The target is an IrrE N-terminal-like domain-containing protein from Listeria.

Target sequence: MWVKKEVADLINKHGTNEPVELCDILGILLISWDMHEDMNGIYKYLRRNKLIYYNNRLPEHRVRFVIAHELAHAILHPNSNAAYLRNTSWTMLSKAEKQAHEFATYLLIHGINRSDYETKKNLLRAIGIPMEMERFI

Starting nanobody, numbered sequentially along the chain: EVQLVESGGGLVQPGGSLRLSCAASDYSFSNYLVGWYRQAPGKGREFVAAILLFDFTLYADSVKGRFTISRDNSKNTVYLQMNSLRAEDTAVYYCAASRPNSRGPAYWGQGTQVTVSS

Predicted complex (target, then binder):
């Protein structure tokens, strides 16, 4: 999948896989605010600014993934606006949302030794990646 | 440090309208992220609406289509226009704000009472 190559290229260029560090390097504004309970985050492109908003009410262990998901839009879909909704089934997700999930997963697992984890689910849980992303590992 | 003062609350009949105001003491308030929250008796504080960078707005589902948040930077003030009010909108409404690149609201007003009843 070309998404995995884009992630690898991004990490090689900037020397980090941390979503917050990448936002800082790329000049992406990262803001937390309370949102509707069904909304995890939003990517906006406004007046030549890339903005990531994430729900202040997110469980702490989920924050990295949500930021990584919205970062995917900044990299892969820079001129579009996108909302990451909680509890949307895989079959109902747009192509762009599926790509953002894939991007976020590859970004966060980069450099992790898979053999350090007994199961894929243990790896996902340890990193804070939703279980539905098992399809990518 | 910024101080926030809400006004415009009161008693209104169902179906009526009110406009809340949030004024700030800091001249740089135009750069702040600003939101409205409410707390009904016996309930937790809940998000109502926010106006973020470049006037991007967010609304709770319960108020979407009825409430409008706006900003007048010349008056250093954020407004919440509340239309089609219902009894369940009865609450103390709080203005909240933070600077960009911070996590969530950092400054809170003292609140203004909104009561919707016949």
């Amino acid at each position: 999948m070309w998404v995995k190559k884009e992630v690898a290229d991004l990490i090689n260029k900037h020397g980090t896989n941390e979503p917050v560090e990448l936002c800082d390097i790329l000049g992406i504004l990262l803001i937390s605010w309370d949102m509707h309970e069904d909304m995890n985050g939003i990517y906006k492109y406004l007046r030549r600014n890339k903005l990531i908003y994430y729900n202040n009410r997110l469980p702490e262990h989920r924050v990295r993934f949500v930021i990584a998901h919205e970062l995917a839009h900044a990299i892969l879909h820079p001129n579009s606006n996108a909302a990451y909704l909680r509890n949307t089934s895989w079959t109902m997700l747009s192509k762009a949302e599926k790509q953002a999930h894939e991007f976020a997963t590859y970004l966060l697992i980069h450099g992790i030794n898979r053999s350090d984890y007994e199961t894929k689910k243990n790896l996902l849980r340890a990193i804070g990646i939703p279980m539905e992303m098992e399809r990518f590992i | 440090e910024v101080q926030l003062v809400e006004s415009g609350g009161g008693l209104v009949q169902p179906g009526g309208s009110l406009r809340l105001s949030c004024a700030a003491s800091d001249y740089s308030f135009s750069n702040y992220l600003v939101g409205w929250y409410r707390q009904a008796p016996g309930k937790g504080r809940e998000f109502v609406a926010a106006i973020l960078l470049f006037d991007f707005t967010l609304y709770a589902d319960s108020v979407k289509g009825r409430f409008t948040i706006s900003r007048d930077n010349s008056k250093n003030t954020v407004y919440l226009q509340m239309n089609s009010l219902r009894a369940e909108d009865t609450a103390v409404y709080y203005c909240a704000a933070s600077r960009p690149n911070s996590r969530g609201p950092a400054y809170w007003g003292q609140g203004t009472q909104v009561t919707v009843s016949s």

Every structure and binding outcome described here is computed, not measured.

The first candidate, p.Phe54Gln in CDR2, scores below the parent sequence. The nanobody's Phe54 packs against target Leu46, Arg47, Asn49 and Leu51, and with glutamine the complex cannot be placed reliably. A flexible polar side chain is probably a poor substitute for a broad ring lying across two leucines.

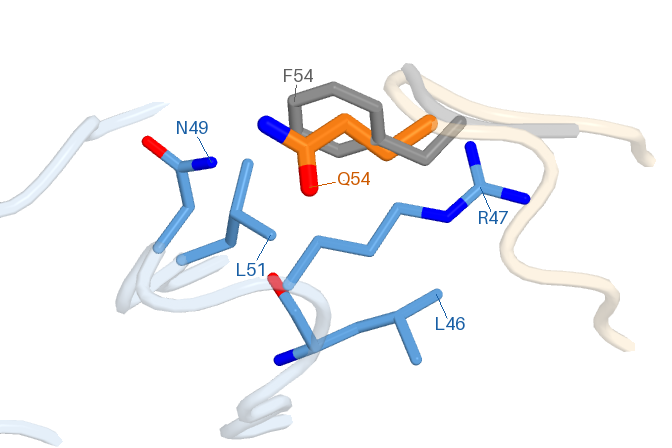
p.Phe54Gln beside target Leu46, Arg47, Asn49 and Leu51, with the old side chain gray, the new one orange and the target's residues blue. Dashes in these pictures mark polar contacts in a single prediction; the text goes by what most predictions agree on, which may be fewer bonds.

In CDR3, p.Ser102Asp is predicted to be neutral and is not kept. Serine and aspartate both just graze target Ser32, so the new charge has little to act on. Framework Phe47 loses its packing on target Asp34 at no evident cost.

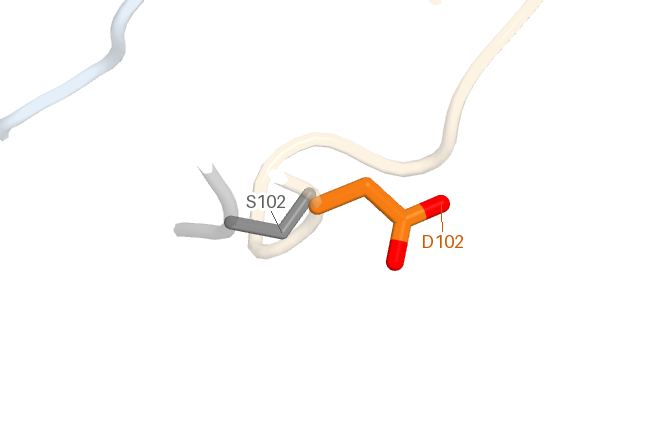
p.Ser102Asp, with no target residue near enough to be drawn.

Combining p.Leu52Phe in CDR2 with p.Pro105Leu in CDR3 reduces predicted binding. Both original residues rest on target Trp33, and Leu52 also reaches target Tyr53. The candidate has no dependable pose. Extra bulk or the loss of proline's rigidity could be responsible, but the pair cannot separate them.

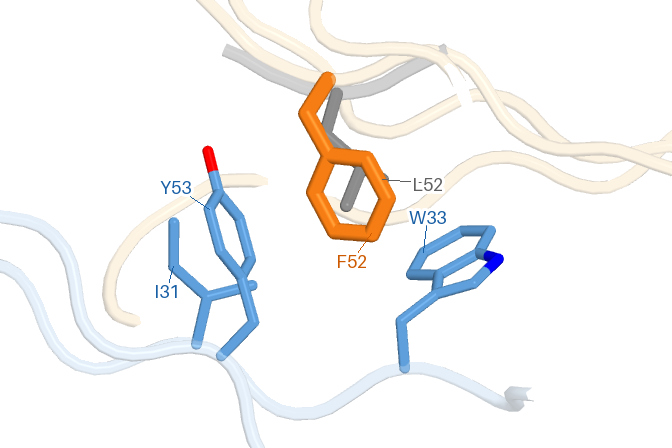
p.Leu52Phe overlaid on the parent's pose, near target Ile31, Trp33 and Tyr53.

The CDR3 mutation p.Gly104Pro underperforms in silico. Gly104 makes a backbone hydrogen bond to target Ser32, whereas the proline version yields no trustworthy complex. Proline lacks an amide hydrogen and restricts backbone angles, either of which could disturb this contact.

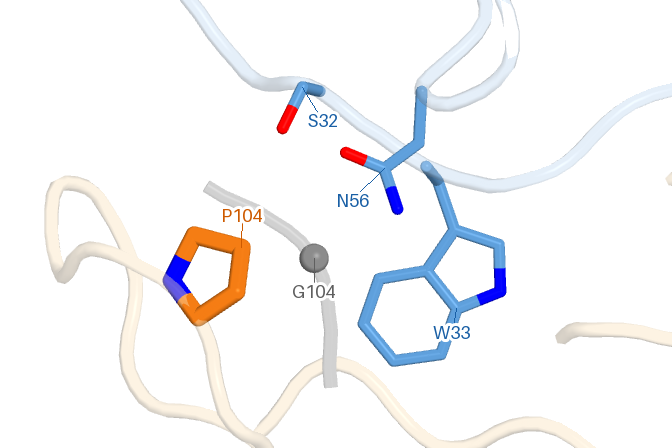
p.Gly104Pro overlaid on the parent's pose, near target Ser32, Trp33 and Asn56.

Together, p.Leu33Phe in CDR1 and p.Leu53Val in CDR2 are predicted to be deleterious. In the parent sequence, Leu33 sits against target Trp33 and Leu53 against target Ile31 and Leu51. With one enlarged and the other shortened, the binding mode becomes uncertain, and neither can be blamed alone.

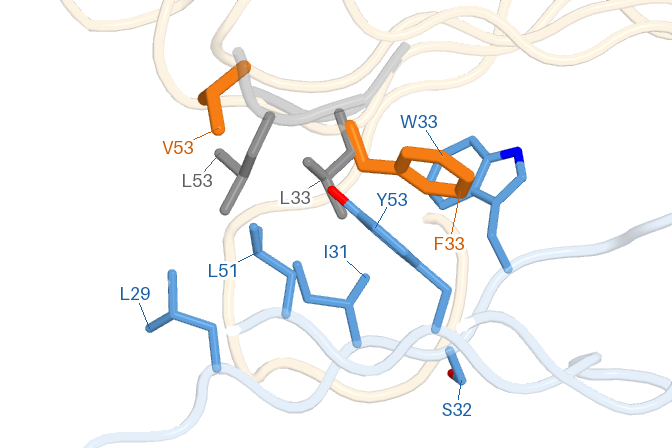
p.Leu33Phe and p.Leu53Val overlaid on the parent's pose, near target Leu29, Ile31, Trp33, Leu51 and Tyr53.

On its own, p.Leu33Ile scores below the parent sequence. The packing of leucine on target Trp33 gives way to an unreliable pose. Isoleucine is equally large and hydrophobic but branches closer to the backbone, which suggests that this position is sensitive to shape.

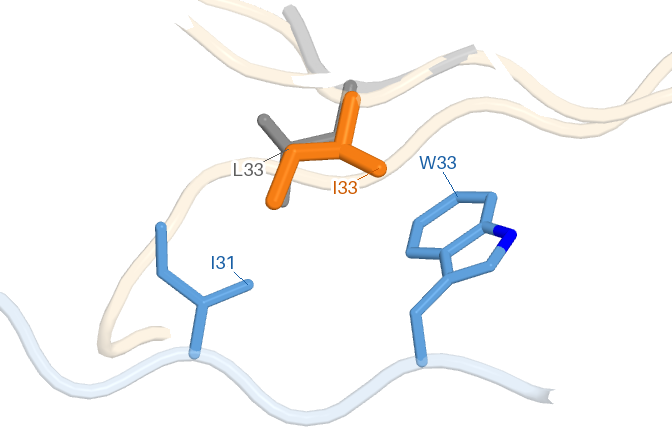
p.Leu33Ile overlaid on the parent's pose, near target Ile31 and Trp33.

With p.Leu53Pro in CDR2 and p.Ala97Pro in CDR3, predicted binding is reduced. The candidate gives up the leucine that covers target Ile31 and Leu51, and no convincing complex emerges. The nanobody's Ala97 has no steady target contact, but proline there could distort the base of the loop, so either mutation may contribute.

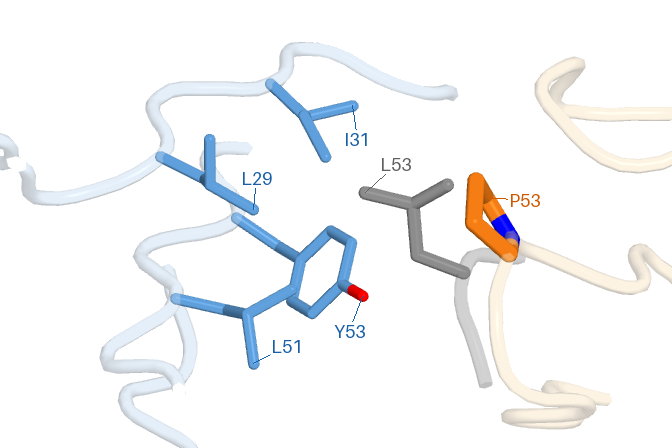
p.Leu53Pro overlaid on the parent's pose, near target Leu29, Ile31, Leu51 and Tyr53.

Next, p.Phe56Ile in CDR2 underperforms in silico. The Phe56 ring spans target Ile42, Lys44 and Tyr53, while isoleucine leaves the docking unresolved. A smaller, branched side chain presumably cannot cover all three.

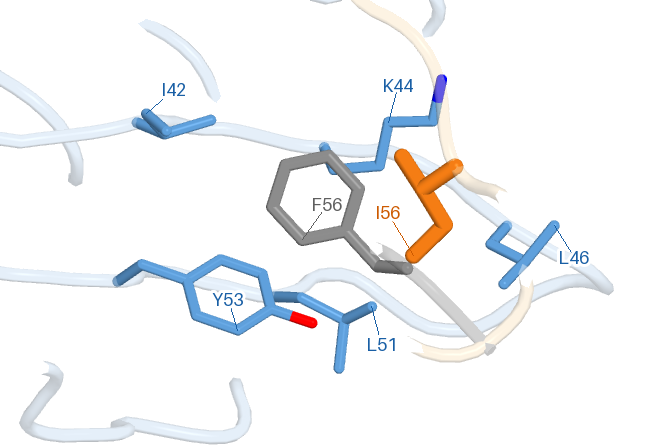
p.Phe56Ile among target Ile42, Lys44, Leu46, Leu51 and Tyr53.

The candidate carrying p.Asn101Tyr in CDR3 scores above the parent sequence and replaces it. Asparagine has no lasting contact, but tyrosine packs on target Leu29 and Ile31, plausibly covering more hydrophobic strand surface.

Other contacts shift too. Framework Tyr37 trades its original hydrogen bond to target Asp34 for bonds to that residue's backbone and to target Trp33. Framework Phe47 moves from target Asp34 to His36, and the nanobody's Arg103 loses a salt bridge with target Glu60.

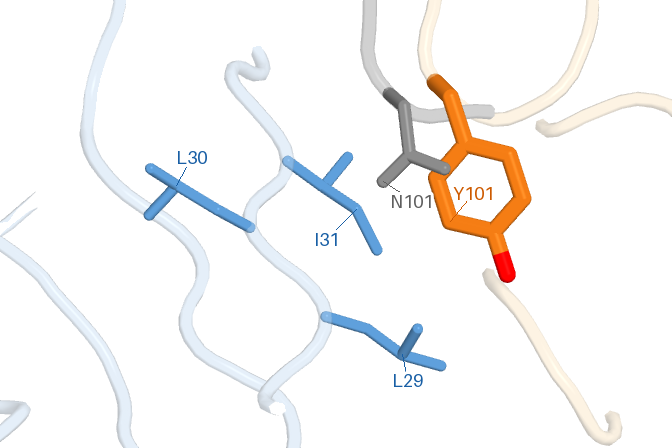
p.Asn101Tyr beside target Leu29, Leu30 and Ile31.

Predicted binding is sharply reduced by p.Leu52Ile. Leucine packs on target Trp33 and Tyr53, and its isomer produces no credible pose. Branching next to the backbone may fit badly against these two rings.

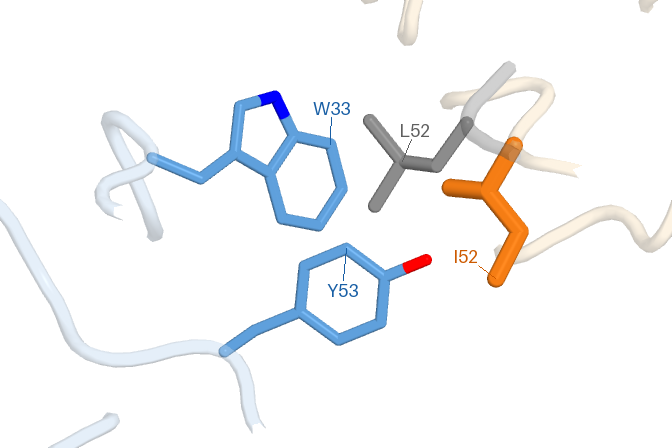
p.Leu52Ile beside target Trp33 and Tyr53.

At the base of CDR3, p.Ala96Tyr is predicted to be strongly deleterious. Alanine only brushes target Trp33, and with tyrosine the complex is poorly defined. There may be no room for a large ring, either against the target or within the nanobody.

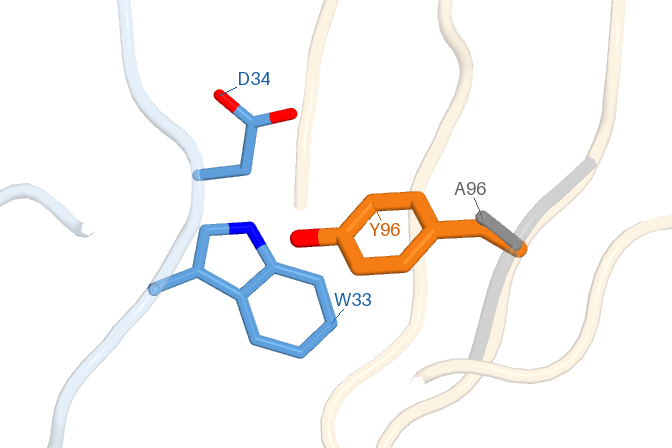
p.Ala96Tyr overlaid on the parent's pose, near target Trp33 and Asp34.

The pair p.Phe54Tyr and p.Ser102Asn outperforms the parent sequence in silico, and both mutations are carried forward. Tyr54 keeps the ring's packing on target Leu46, Arg47, Asn49 and Leu51 and adds a hydrogen bond to Asn49. Asn102, like serine, hardly reaches target Ser32, while neighbouring Arg103 gains a hydrogen bond to the backbone of target Asn56. The tyrosine offers the more obvious explanation, but neither mutation is tested alone.

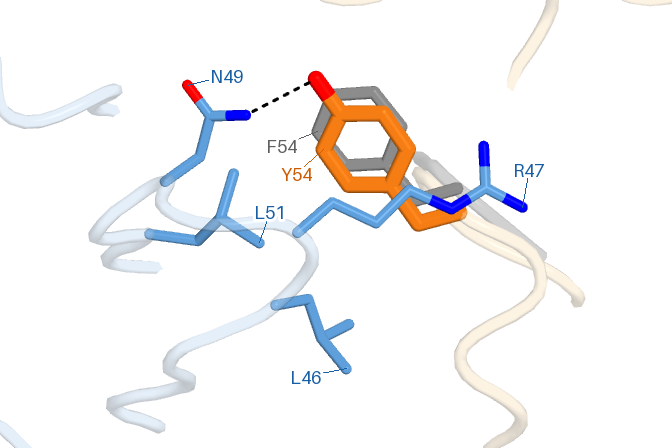
p.Phe54Tyr beside target Leu46, Arg47, Asn49 and Leu51.

Predicted binding is essentially unchanged with p.Arg103Lys in CDR3, so arginine stays. Arginine packs on target Asn56 and bonds to its backbone, whereas lysine only skims target Ser32 and Asn56. Those arginine contacts apparently contribute little.

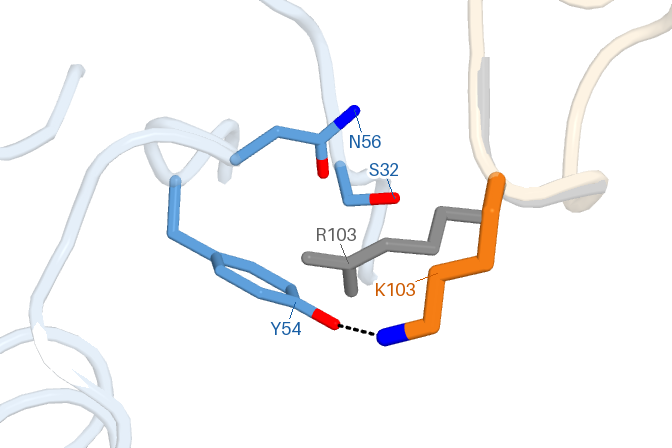
p.Arg103Lys near target Ser32, Tyr54 and Asn56.

The candidate with p.Phe56Tyr scores about level with the parent sequence and is not adopted. Tyrosine retains the contacts with target Ile42, Lys44 and Tyr53 and also reaches Leu46, while the nanobody's Arg103 loses its bond to the backbone of target Asn56. Taken with the isoleucine result, this suggests that the ring matters and the hydroxyl is optional.

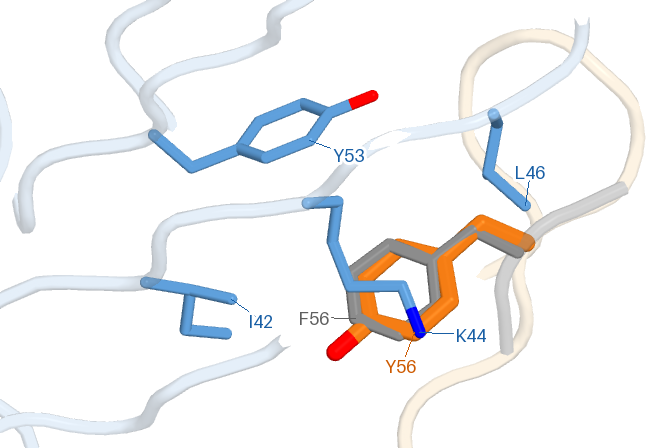
p.Phe56Tyr among target Ile42, Lys44, Leu46 and Tyr53.

In CDR1, p.Val34Tyr scores far below the parent sequence. Both side chains make only marginal contact with target Trp33, so the effect looks indirect. Framework Tyr37 exchanges its bonds to target Trp33 and the Asp34 backbone for a different bond to Asp34, and framework Phe47 leaves target His36. The nanobody's Asp61 and Ser98 gain packing on target His36 and Trp33, respectively. The larger residue may disturb the nanobody's core and shift its binding face.

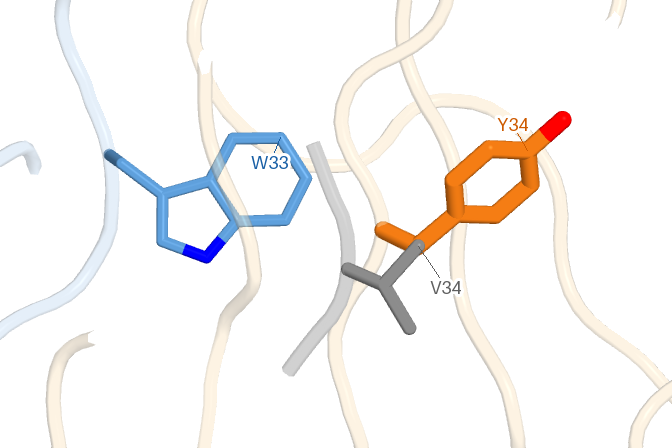
p.Val34Tyr near target Trp33.

The mutation p.Tyr54Arg badly underperforms in silico. Tyrosine supplies both packing and a hydrogen bond to target Asn49, and arginine gives no reliable complex. As with glutamine, losing the aromatic ring is the likely problem, perhaps compounded by a positive charge near target Arg47.

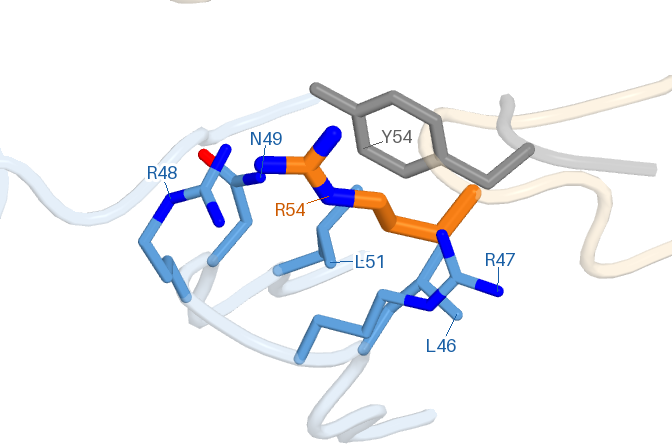
p.Tyr54Arg beside target Leu46, Arg47, Arg48, Asn49 and Leu51.

With p.Ser98Gly in CDR3, predicted binding is greatly improved, and this candidate becomes the parent sequence. Serine and glycine each make only glancing contact with target Trp33. Framework Arg45 gains a backbone hydrogen bond to target Arg57, and the nanobody's Ala50 stops packing on target Trp33. These changes do not readily explain so large a gain, though glycine may let CDR3 settle into a more suitable shape.

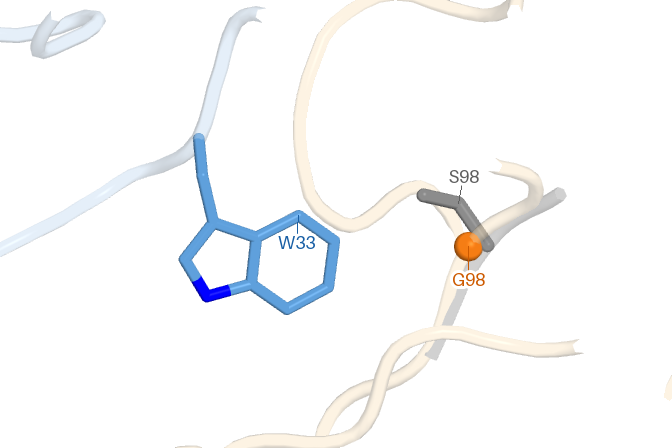
p.Ser98Gly near target Trp33.

The mutation p.Leu52Met is predicted to be neutral, and leucine is retained. Methionine packs on the same target residues, Trp33 and Tyr53. Like leucine and unlike isoleucine, it has no branch next to the backbone, which may explain why it fits.

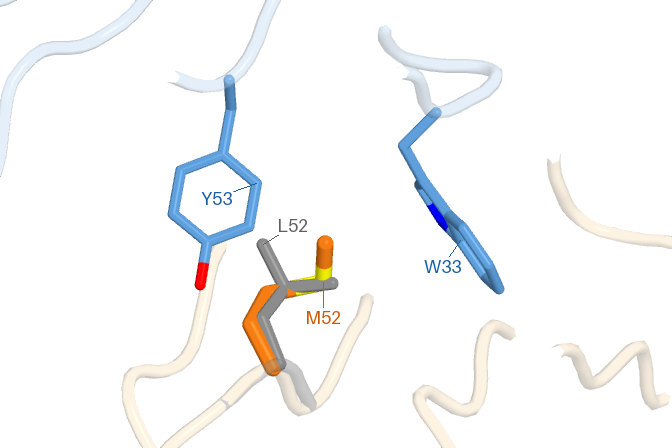
p.Leu52Met beside target Trp33 and Tyr53.

The best design carries p.Phe54Tyr, p.Ser98Gly, p.Asn101Tyr and p.Ser102Asn. It scores far above the starting nanobody in silico and has a confidently predicted interface.

Final sequence: EVQLVESGGGLVQPGGSLRLSCAASDYSFSNYLVGWYRQAPGKGREFVAAILLYDFTLYADSVKGRFTISRDNSKNTVYLQMNSLRAEDTAVYYCAAGRPYNRGPAYWGQGTQVTVSS

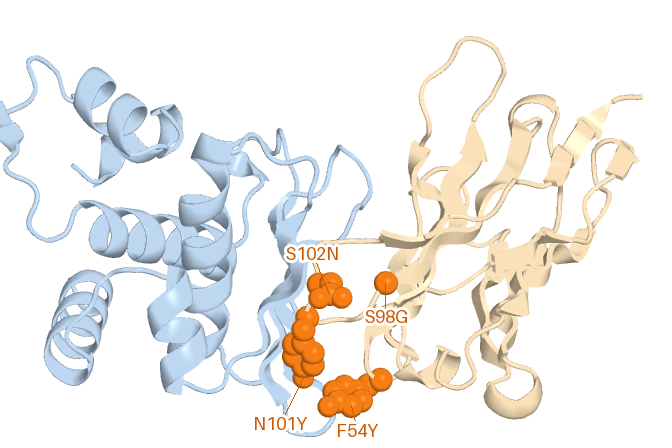
The whole final complex, with the target pale blue, the nanobody pale orange and the side chains that differ from the start as orange spheres.

For this target, the predictions favor closely fitted hydrophobic side chains around its Trp33 and neighbouring strands. The nanobody's Leu33, Leu52 and Pro105 pack on that tryptophan, and framework Tyr37 hydrogen bonds to it and to the backbone of target Asp34. Leucine suits binder position 33, and leucine or methionine suits 52. In the final model, the nanobody's Leu53 covers target Ile31, while its Phe47 and Leu58 extend the interface over target Met35, His36, Met39 and Ile42.

Aromatic rings are favored at binder positions 54 and 56. Tyrosine at 54 covers target Leu46 and Leu51 and bonds to Asn49, and either phenylalanine or tyrosine at 56 spans target Ile42, Lys44 and Tyr53. In CDR3, the predictions prefer glycine at 98 and tyrosine at 101, although that tyrosine's packing is not among the final model's main contacts. Positions 102 and 103 tolerate the polar substitutions tried.

The predictions disfavor isoleucine at binder positions 33, 52 and 56, glutamine or arginine at 54, tyrosine at 34 or 96, and proline at 104. The mutations at 53, 97 and 105, and phenylalanine at 33 or 52, appear only in pairs with reduced predicted binding, so their individual costs remain uncertain.